Interviewer: The target is the bacterial peptidoglycan-associated lipoprotein Pal: MVYFAYDKSIITTAFGEVIQKNYEWITENPDVQIQLEGHCDERGTNEYNLALGERRAKAVFDYLISLGASPSQFSLVSFGEERPADQGSNEVAWRKNRRVEFTRL

The starting nanobody, numbered sequentially like the target, is: EVQLVESGGGLVQPGGSLRLSCTTSTSLFSIIAMGWYRQAPGKQRELVASIIDSGFTNYADSMKGRFTISRDNARNTVFLEMNNLTTEDTAVYYCNAAVLPRGEPMKNYWGQGTQVTVSS

The predicted pose of the binder on its target:
Amino acid sequence: MVYFAYDKSIITTAFGEVIQKNYEWITENPDVQIQLEGHCDERGTNEYNLALGERRAKAVFDYLISLGASPSQFSLVSFGEERPADQGSNEVAWRKNRRVEFTRL
Amino acid sequence: EVQLVESGGGLVQPGGSLRLSCTTSTSLFSIIAMGWYRQAPGKQRELVASIIDSGFTNYADSMKGRFTISRDNARNTVFLEMNNLTTEDTAVYYCNAAVLPRGEPMKNYWGQGTQVTVSS
Repeated sequence: MVYFAYDKSIITTAFGEVIQKNYEWITENPDVQIQLEGHCDERGTNEYNLALGERRAKAVFDYLISLGASPSQFSLVSFGEERPADQGSNEVAWRKNRRVEFTRL
Repeated sequence: EVQLVESGGGLVQPGGSLRLSCTTSTSLFSIIAMGWYRQAPGKQRELVASIIDSGFTNYADSMKGRFTISRDNARNTVFLEMNNLTTEDTAVYYCNAAVLPRGEPMKNYWGQGTQVTVSS
């Protein structure tokens, strides 16, 4: 998973390494389709968080393409705030929710 | 539905050049990535080159330096310039577009393909 700071879609160096590991597996498995799922914590409107989740998923997609991944191997979707990893209303839960997941289709 | 129409394929001598075109039914600004892929008989489809909406381009290692992907937003067209062609470049070349509709999953669209044959 790639995690984000509040209201951000910026890929940090630490999460660049996570993406690199996923890239290596993805190129070794060219027949597998990968869904990049954008997620947010609960703060803000549903509409705003759908767009933020899209920006997060796209940031990971662009990073993978910059490494050499094939665009056709991916699907992107945003769940906004609707699929929390942790349902708490605190920073511990919100950190877990601000994420992009890699799901094998 | 996005429609992709490839053109520019054909028969060419080794060492020759071709320019493939892919025209889309939608503005290139709505497409987050486009790519050229090829499939030779008995082989898997492989990426040749890609371009994302920021303009960043990527190439398969074997095409690097010989092929150039570019786009013309005014004409809704993406190009593949292919130079110094060899018989190993013989394949059907496909255009692909990745479209991200607001609030929906990304969708991939493919053209019907254009044949490139490199032969004496």

Designer: All structures and effects here come from computation rather than experiment.

Interviewer: The binder's Arg102, in CDR3, only grazes Pal's Glu54. Hypothetically, would histidine in place of Arg102 make binding worse or better?

Designer: Neither, by prediction, so the starting design remains the baseline. Histidine also just brushes Glu54, which suggests neither side chain contributes much here.

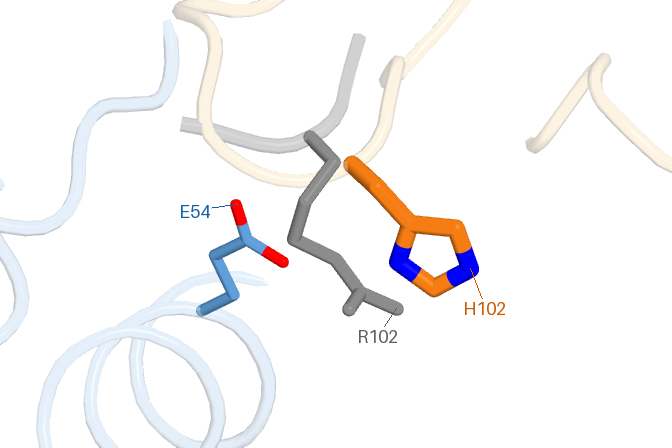
Histidine (orange) in place of Arg102 (gray), with Pal's Glu54 (blue). Only one of the repeated predictions is pictured each time, with dashes for its possible hydrogen bonds; a bond that most other predictions lack is treated as absent in the text.

Interviewer: Pro105 in CDR3 rests against Val77 on a Pal strand. Is arginine in place of Pro105 likely to harm binding?

Designer: No, it is predicted to be neutral, and the baseline stays. Arginine keeps the Val77 contact and hydrogen-bonds to Pal's Gln35, a gain perhaps offset by its greater flexibility.

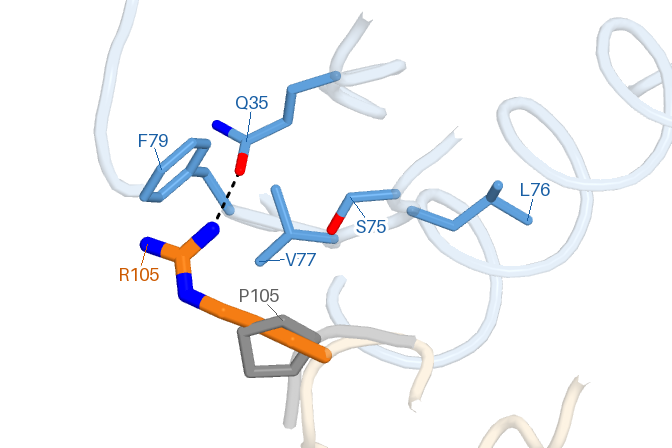
Arginine in place of Pro105, with Pal's Gln35, Ser75, Leu76 and Val77.

Interviewer: Met34 in CDR1 has no consistent target contact. Does valine in place of Met34 weaken or strengthen binding?

Designer: It strengthens predicted binding and enters the baseline. Valine makes no consistent contact either, but the binder's Asn58 gains a hydrogen bond to the backbone of Pal's Ser66, and its Leu100 meets Pal's Glu54. The effect may be indirect, through how the loops sit.

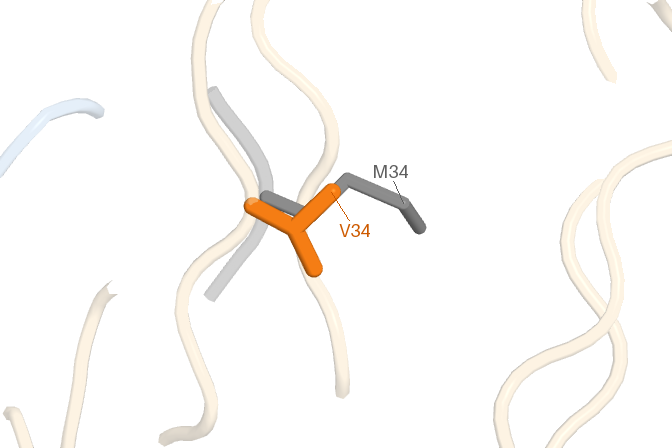
Valine in place of Met34, with no Pal residue close enough to show.

Interviewer: In CDR2, Phe56 touches Pal's Ser66, and Asn58 bonds to the backbone of Ile65 and Ser66. CDR3's Leu100 touches Pal's Glu54 and Leu76. Should isoleucine in place of Phe56, serine in place of Asn58 and valine in place of Leu100 go into affinity maturation together?

Designer: No, they seem to undermine modelled binding. Ile56 still touches Ser66, but Ser58 bonds only to Ile65, and Val100 loses Glu54. The binder's Asn108 also loses its bond to Pal's Phe74 backbone. Shorter side chains may reach less well, though no single change can be blamed.

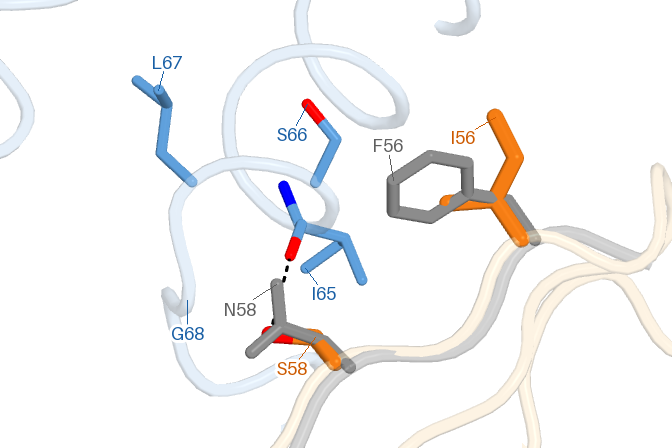
Serine in place of Asn58 and isoleucine in place of Phe56, with Pal's Ile65 and Ser66.

Interviewer: In this baseline, Arg102 has no lasting contact with Pal. If we put histidine in place of Arg102 now, do we lose affinity?

Designer: No, predicted affinity is kept, and the baseline stands. Histidine merely skims Pal's Ala51 and Glu54, probably too lightly to matter.

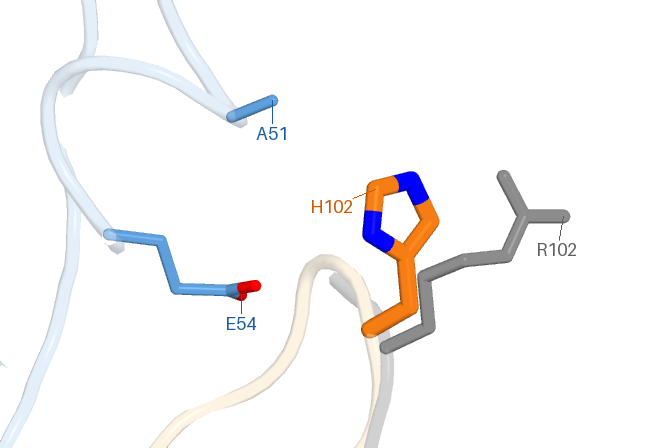
Histidine in place of Arg102, with Pal's Ala51 and Glu54.

Interviewer: The binder's Leu100 lies against Glu54 on a Pal helix and Leu76 on a strand. Would phenylalanine in place of Leu100 make binding worse or better?

Designer: Better, by prediction, and this design becomes the baseline. The ring keeps those contacts and reaches Pal's Val77, while the binder's Arg102 now meets Ala51 and forms a salt bridge with Glu54. A larger hydrophobic side chain plausibly fills the space between helix and strand better.

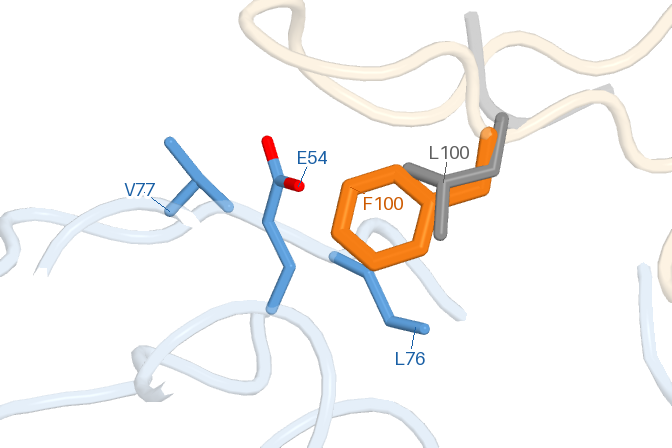
Phenylalanine in place of Leu100, with Pal's Glu54, Leu76 and Val77.

Interviewer: With that ring against Glu54, Leu76 and Val77, is histidine in place of Phe100 likely to be harmful?

Designer: Yes, it is predicted to harm binding, so phenylalanine stays. Histidine retains only Leu76, and the binder's Arg102 loses its Ala51 contact and salt bridge. A smaller, more polar ring seems to suit this patch less.

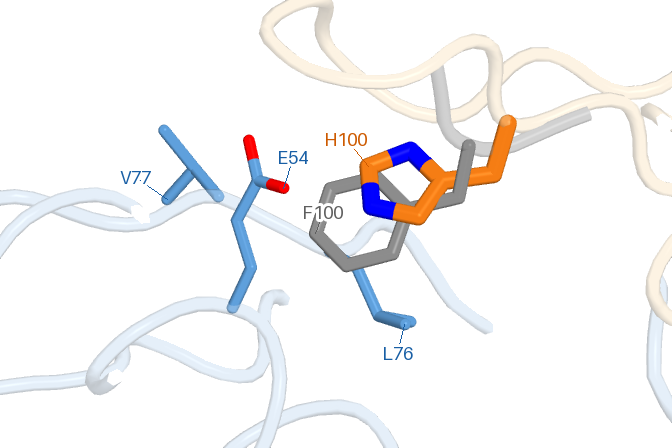
Histidine in place of Phe100, with Pal's Glu54, Leu76 and Val77.

Interviewer: Phe100 covers that patch, Arg102 engages Pal's Ala51 and Glu54, and Pro105 touches Val77. Does combining histidine in place of Phe100, histidine in place of Arg102 and glutamate in place of Pro105 weaken or strengthen binding?

Designer: It weakens computed binding greatly and is dropped. His100 touches only Leu76, His102 has a hydrogen bond to Glu54 instead of the salt bridge, and Glu105 trades Val77 for a bond to Pal's Ser75. Lost packing may explain this, though the changes at 102 and 105 aren't separated.

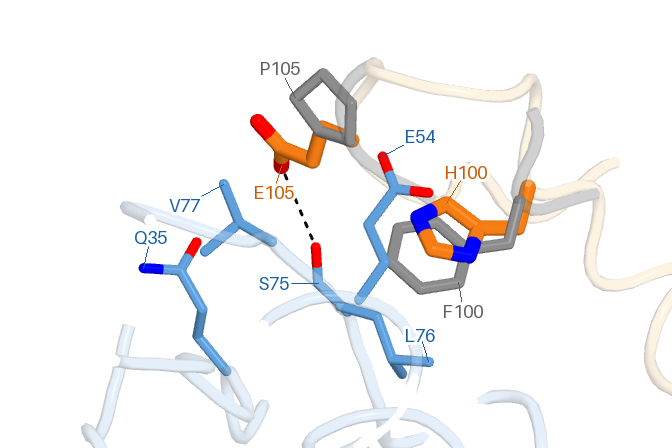
Histidine in place of Phe100 and glutamate in place of Pro105, with Pal's Glu54, Ser75, Leu76 and Val77.

Interviewer: CDR2's Asp53 forms a salt bridge with Pal's Lys58 but sits near the like-charged Asp62. Should glutamate in place of Asp53 go into affinity maturation?

Designer: It's optional; predicted binding seems unaffected, and the baseline keeps aspartate. Glutamate preserves the bridge, leans on Lys58 and avoids Asp62. The shared negative charge may be what counts.

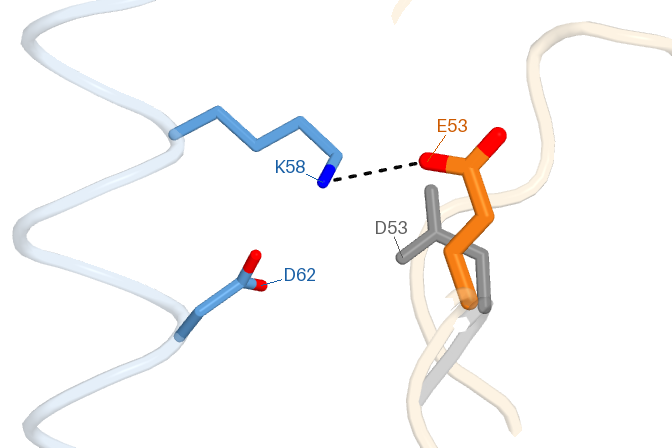
Glutamate in place of Asp53, with Pal's Lys58 and Asp62.

Interviewer: CDR3's Met106 lies along Pal's Phe74, Ser75 and Leu76, with a backbone-to-backbone hydrogen bond to Leu76. With tryptophan in place of Met106, do we lose affinity?

Designer: Yes, expected affinity falls sharply, so methionine stays. Tryptophan touches those residues plus Phe61 and bonds to Phe74's backbone, but the Leu76 bond disappears, as do the binder's Pro105 contact with Val77 and Asn58 bond to Ser66. Its bulk probably shifts the loop out of line with the strand.

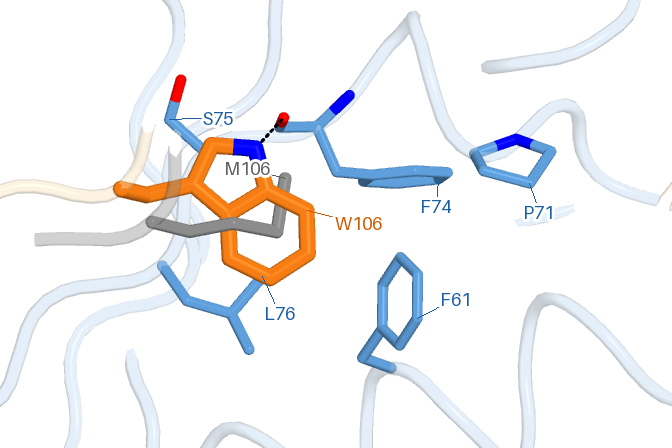
Tryptophan in place of Met106, with Pal's Phe61, Phe74, Ser75 and Leu76.

Interviewer: In CDR2, Ser50 touches Pal's Pro71, and Ile52 its Asp62 and Ile65. CDR3's Phe100 meets Glu54, Leu76 and Val77. Are proline in place of Ser50, phenylalanine in place of Ile52 and tyrosine in place of Phe100 likely to be harmful together?

Designer: Yes, predicted binding is far worse, and none is kept. The model cannot place this binder reliably, so contacts offer no explanation.

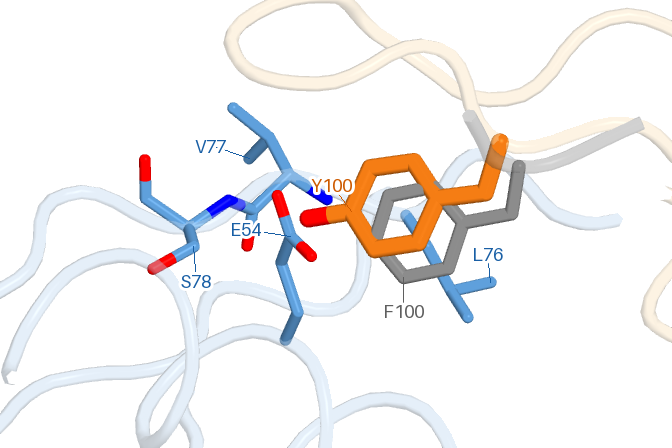
Tyrosine in place of Phe100, with Pal's Glu54, Leu76, Val77 and Ser78.

Interviewer: CDR1's Ala33 sits against Pal's Phe61 and Pro71, Ile52 against Asp62 and Ile65, and Arg102 against Ala51 and Glu54. Do leucine in place of Ala33, phenylalanine in place of Ile52 and lysine in place of Arg102 weaken or strengthen binding?

Designer: Together they greatly weaken predicted binding, so the baseline holds. Again the bound arrangement is uncertain. This design and the previous one share Phe52, so crowding against Pal's helix is plausible but unproven.

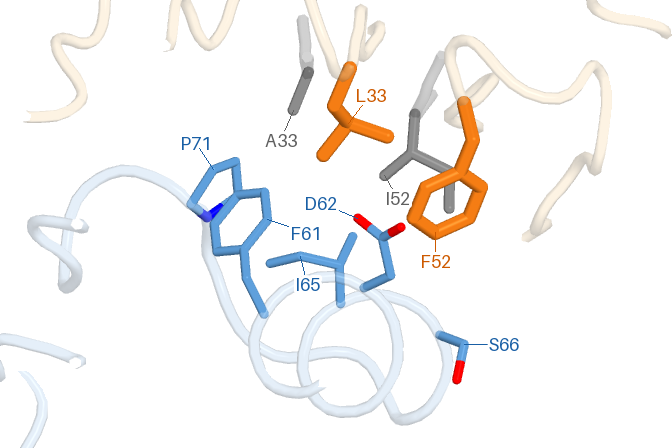
Leucine in place of Ala33 and phenylalanine in place of Ile52, with Pal's Phe61, Asp62, Ile65 and Pro71.

Interviewer: CDR1's Ile32 contacts Pal's Lys58 and Phe61. Should leucine in place of Ile32 go into affinity maturation?

Designer: No, it seems to undermine computed binding. Leucine keeps those contacts, but the binder's Met106 and Asn108 lose Pal's Phe74, and Asn58 moves from Ser66 to Gly68. The different branching may nudge the whole binder.

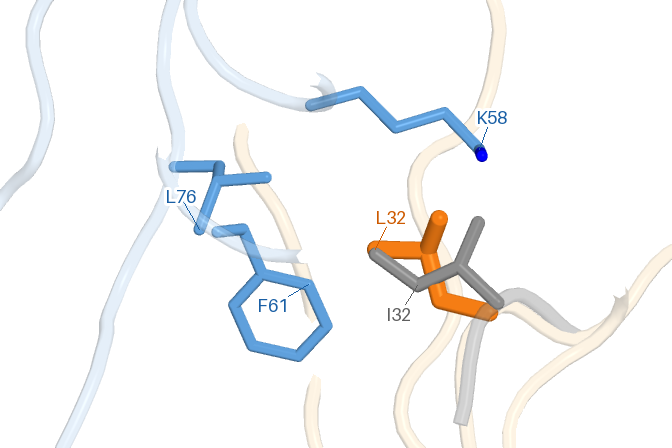
Leucine in place of Ile32, with Pal's Lys58, Phe61 and Leu76.

Interviewer: CDR1's Phe29 has no stable target contact, Arg102 engages Pal's Ala51 and Glu54, and Pro105 touches Val77. With serine in place of Phe29, histidine in place of Arg102 and arginine in place of Pro105, do we lose affinity?

Designer: No, we gain predicted affinity, and all three enter the baseline. His102 nestles against Pal's Leu50, Ala51 and Glu54, hydrogen-bonding to Glu54. Arg105 bonds to Gln35 and keeps Val77, while Ser29 makes no stable contact. His102 and Arg105 are each neutral on earlier baselines, so the gain might depend on Phe100, Ser29 or the combination.

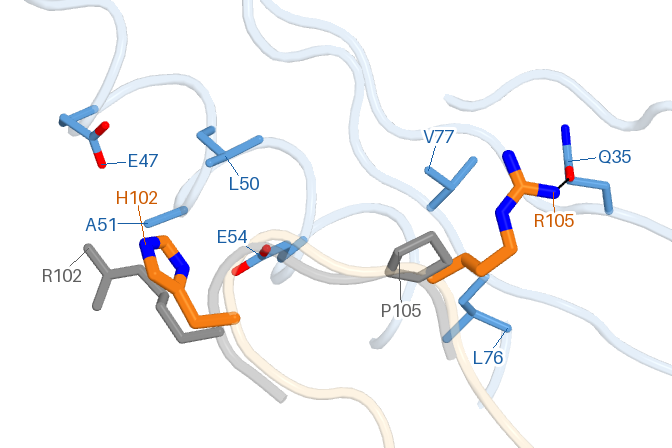
Histidine in place of Arg102 and arginine in place of Pro105, with Pal's Gln35, Leu50, Ala51, Glu54 and Val77.

Interviewer: CDR2's Ser50 rests on Pal's Pro71. Hypothetically, would alanine in place of Ser50 make binding worse or better?

Designer: Neither, by prediction, so serine stays. Alanine also touches Pro71, suggesting the hydroxyl is dispensable. The binder's Asn58 regains a bond to Ile65's backbone without evident benefit.

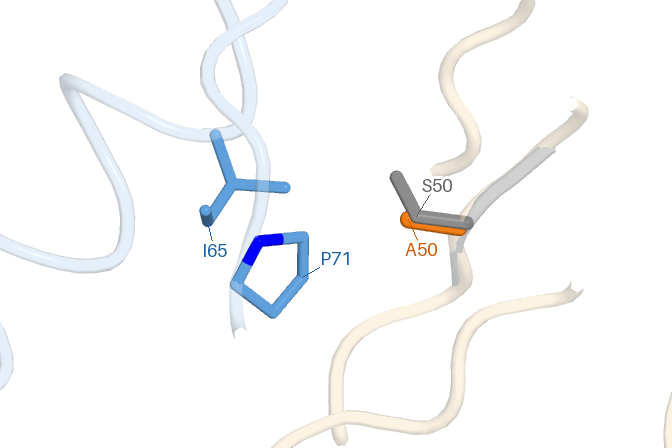
Alanine in place of Ser50, with Pal's Ile65 and Pro71.

Interviewer: CDR3's Glu104 only brushes Pal's Glu54 and Leu76. Is glutamine in place of Glu104 likely to be harmful?

Designer: No, it is expected to be neutral, and the baseline is unchanged. Glutamine is equally peripheral, so this charge probably matters little.

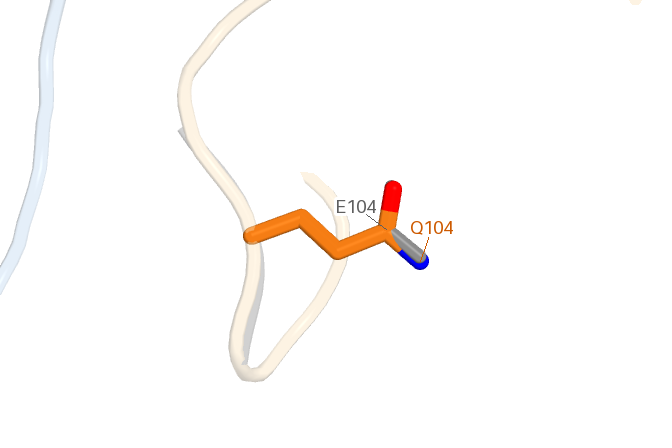
Glutamine in place of Glu104, with no Pal residue near enough to show.

Interviewer: Which design is best overall?

Designer: The one carrying Ser29, Val34, Phe100, His102 and Arg105. Its interface is confidently modelled, and it is predicted to bind far better than the start: EVQLVESGGGLVQPGGSLRLSCTTSTSLSSIIAVGWYRQAPGKQRELVASIIDSGFTNYADSMKGRFTISRDNARNTVFLEMNNLTTEDTAVYYCNAAVFPHGERMKNYWGQGTQVTVSS

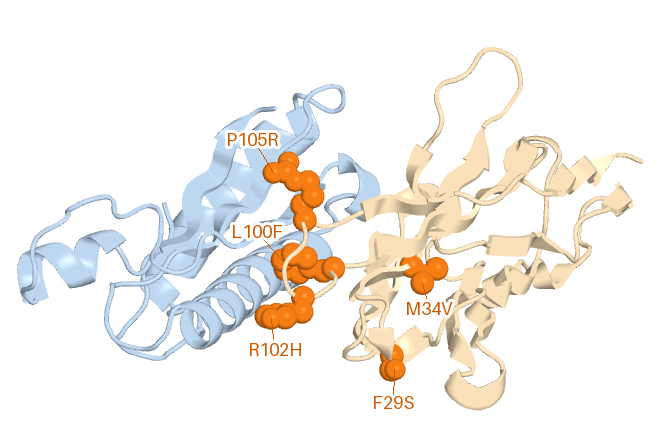
The final complex, with Pal pale blue, the binder pale orange and the changed side chains as orange spheres.

Interviewer: What does Pal want from a binder?

Designer: The predictions favor a CDR3 that spans Pal's helix and strand, with phenylalanine at 100 against Glu54, Leu76 and Val77, and methionine at 106, where the backbone pairs with Leu76. His102 and Arg105 offer packing and hydrogen bonds, and are favored as a set with Ser29. Val34 seems to help indirectly.

Along Pal's helix, the favored design keeps branched Ile32 and small Ala33 against Phe61, Ile52 against Ile65, and an acidic residue at 53 facing Lys58. Serine or alanine at 50 suits Pal's Pro71, while the framework's Tyr37, Leu47 and Trp110 meet Ser70 and Ser72.

The predictions disfavor histidine at 100, tryptophan at 106 and leucine at 32. Shortening 56, 58 and 100, enlarging 33 and 52, or introducing Pro50 or Glu105 also looks risky, though that evidence comes only from combined changes.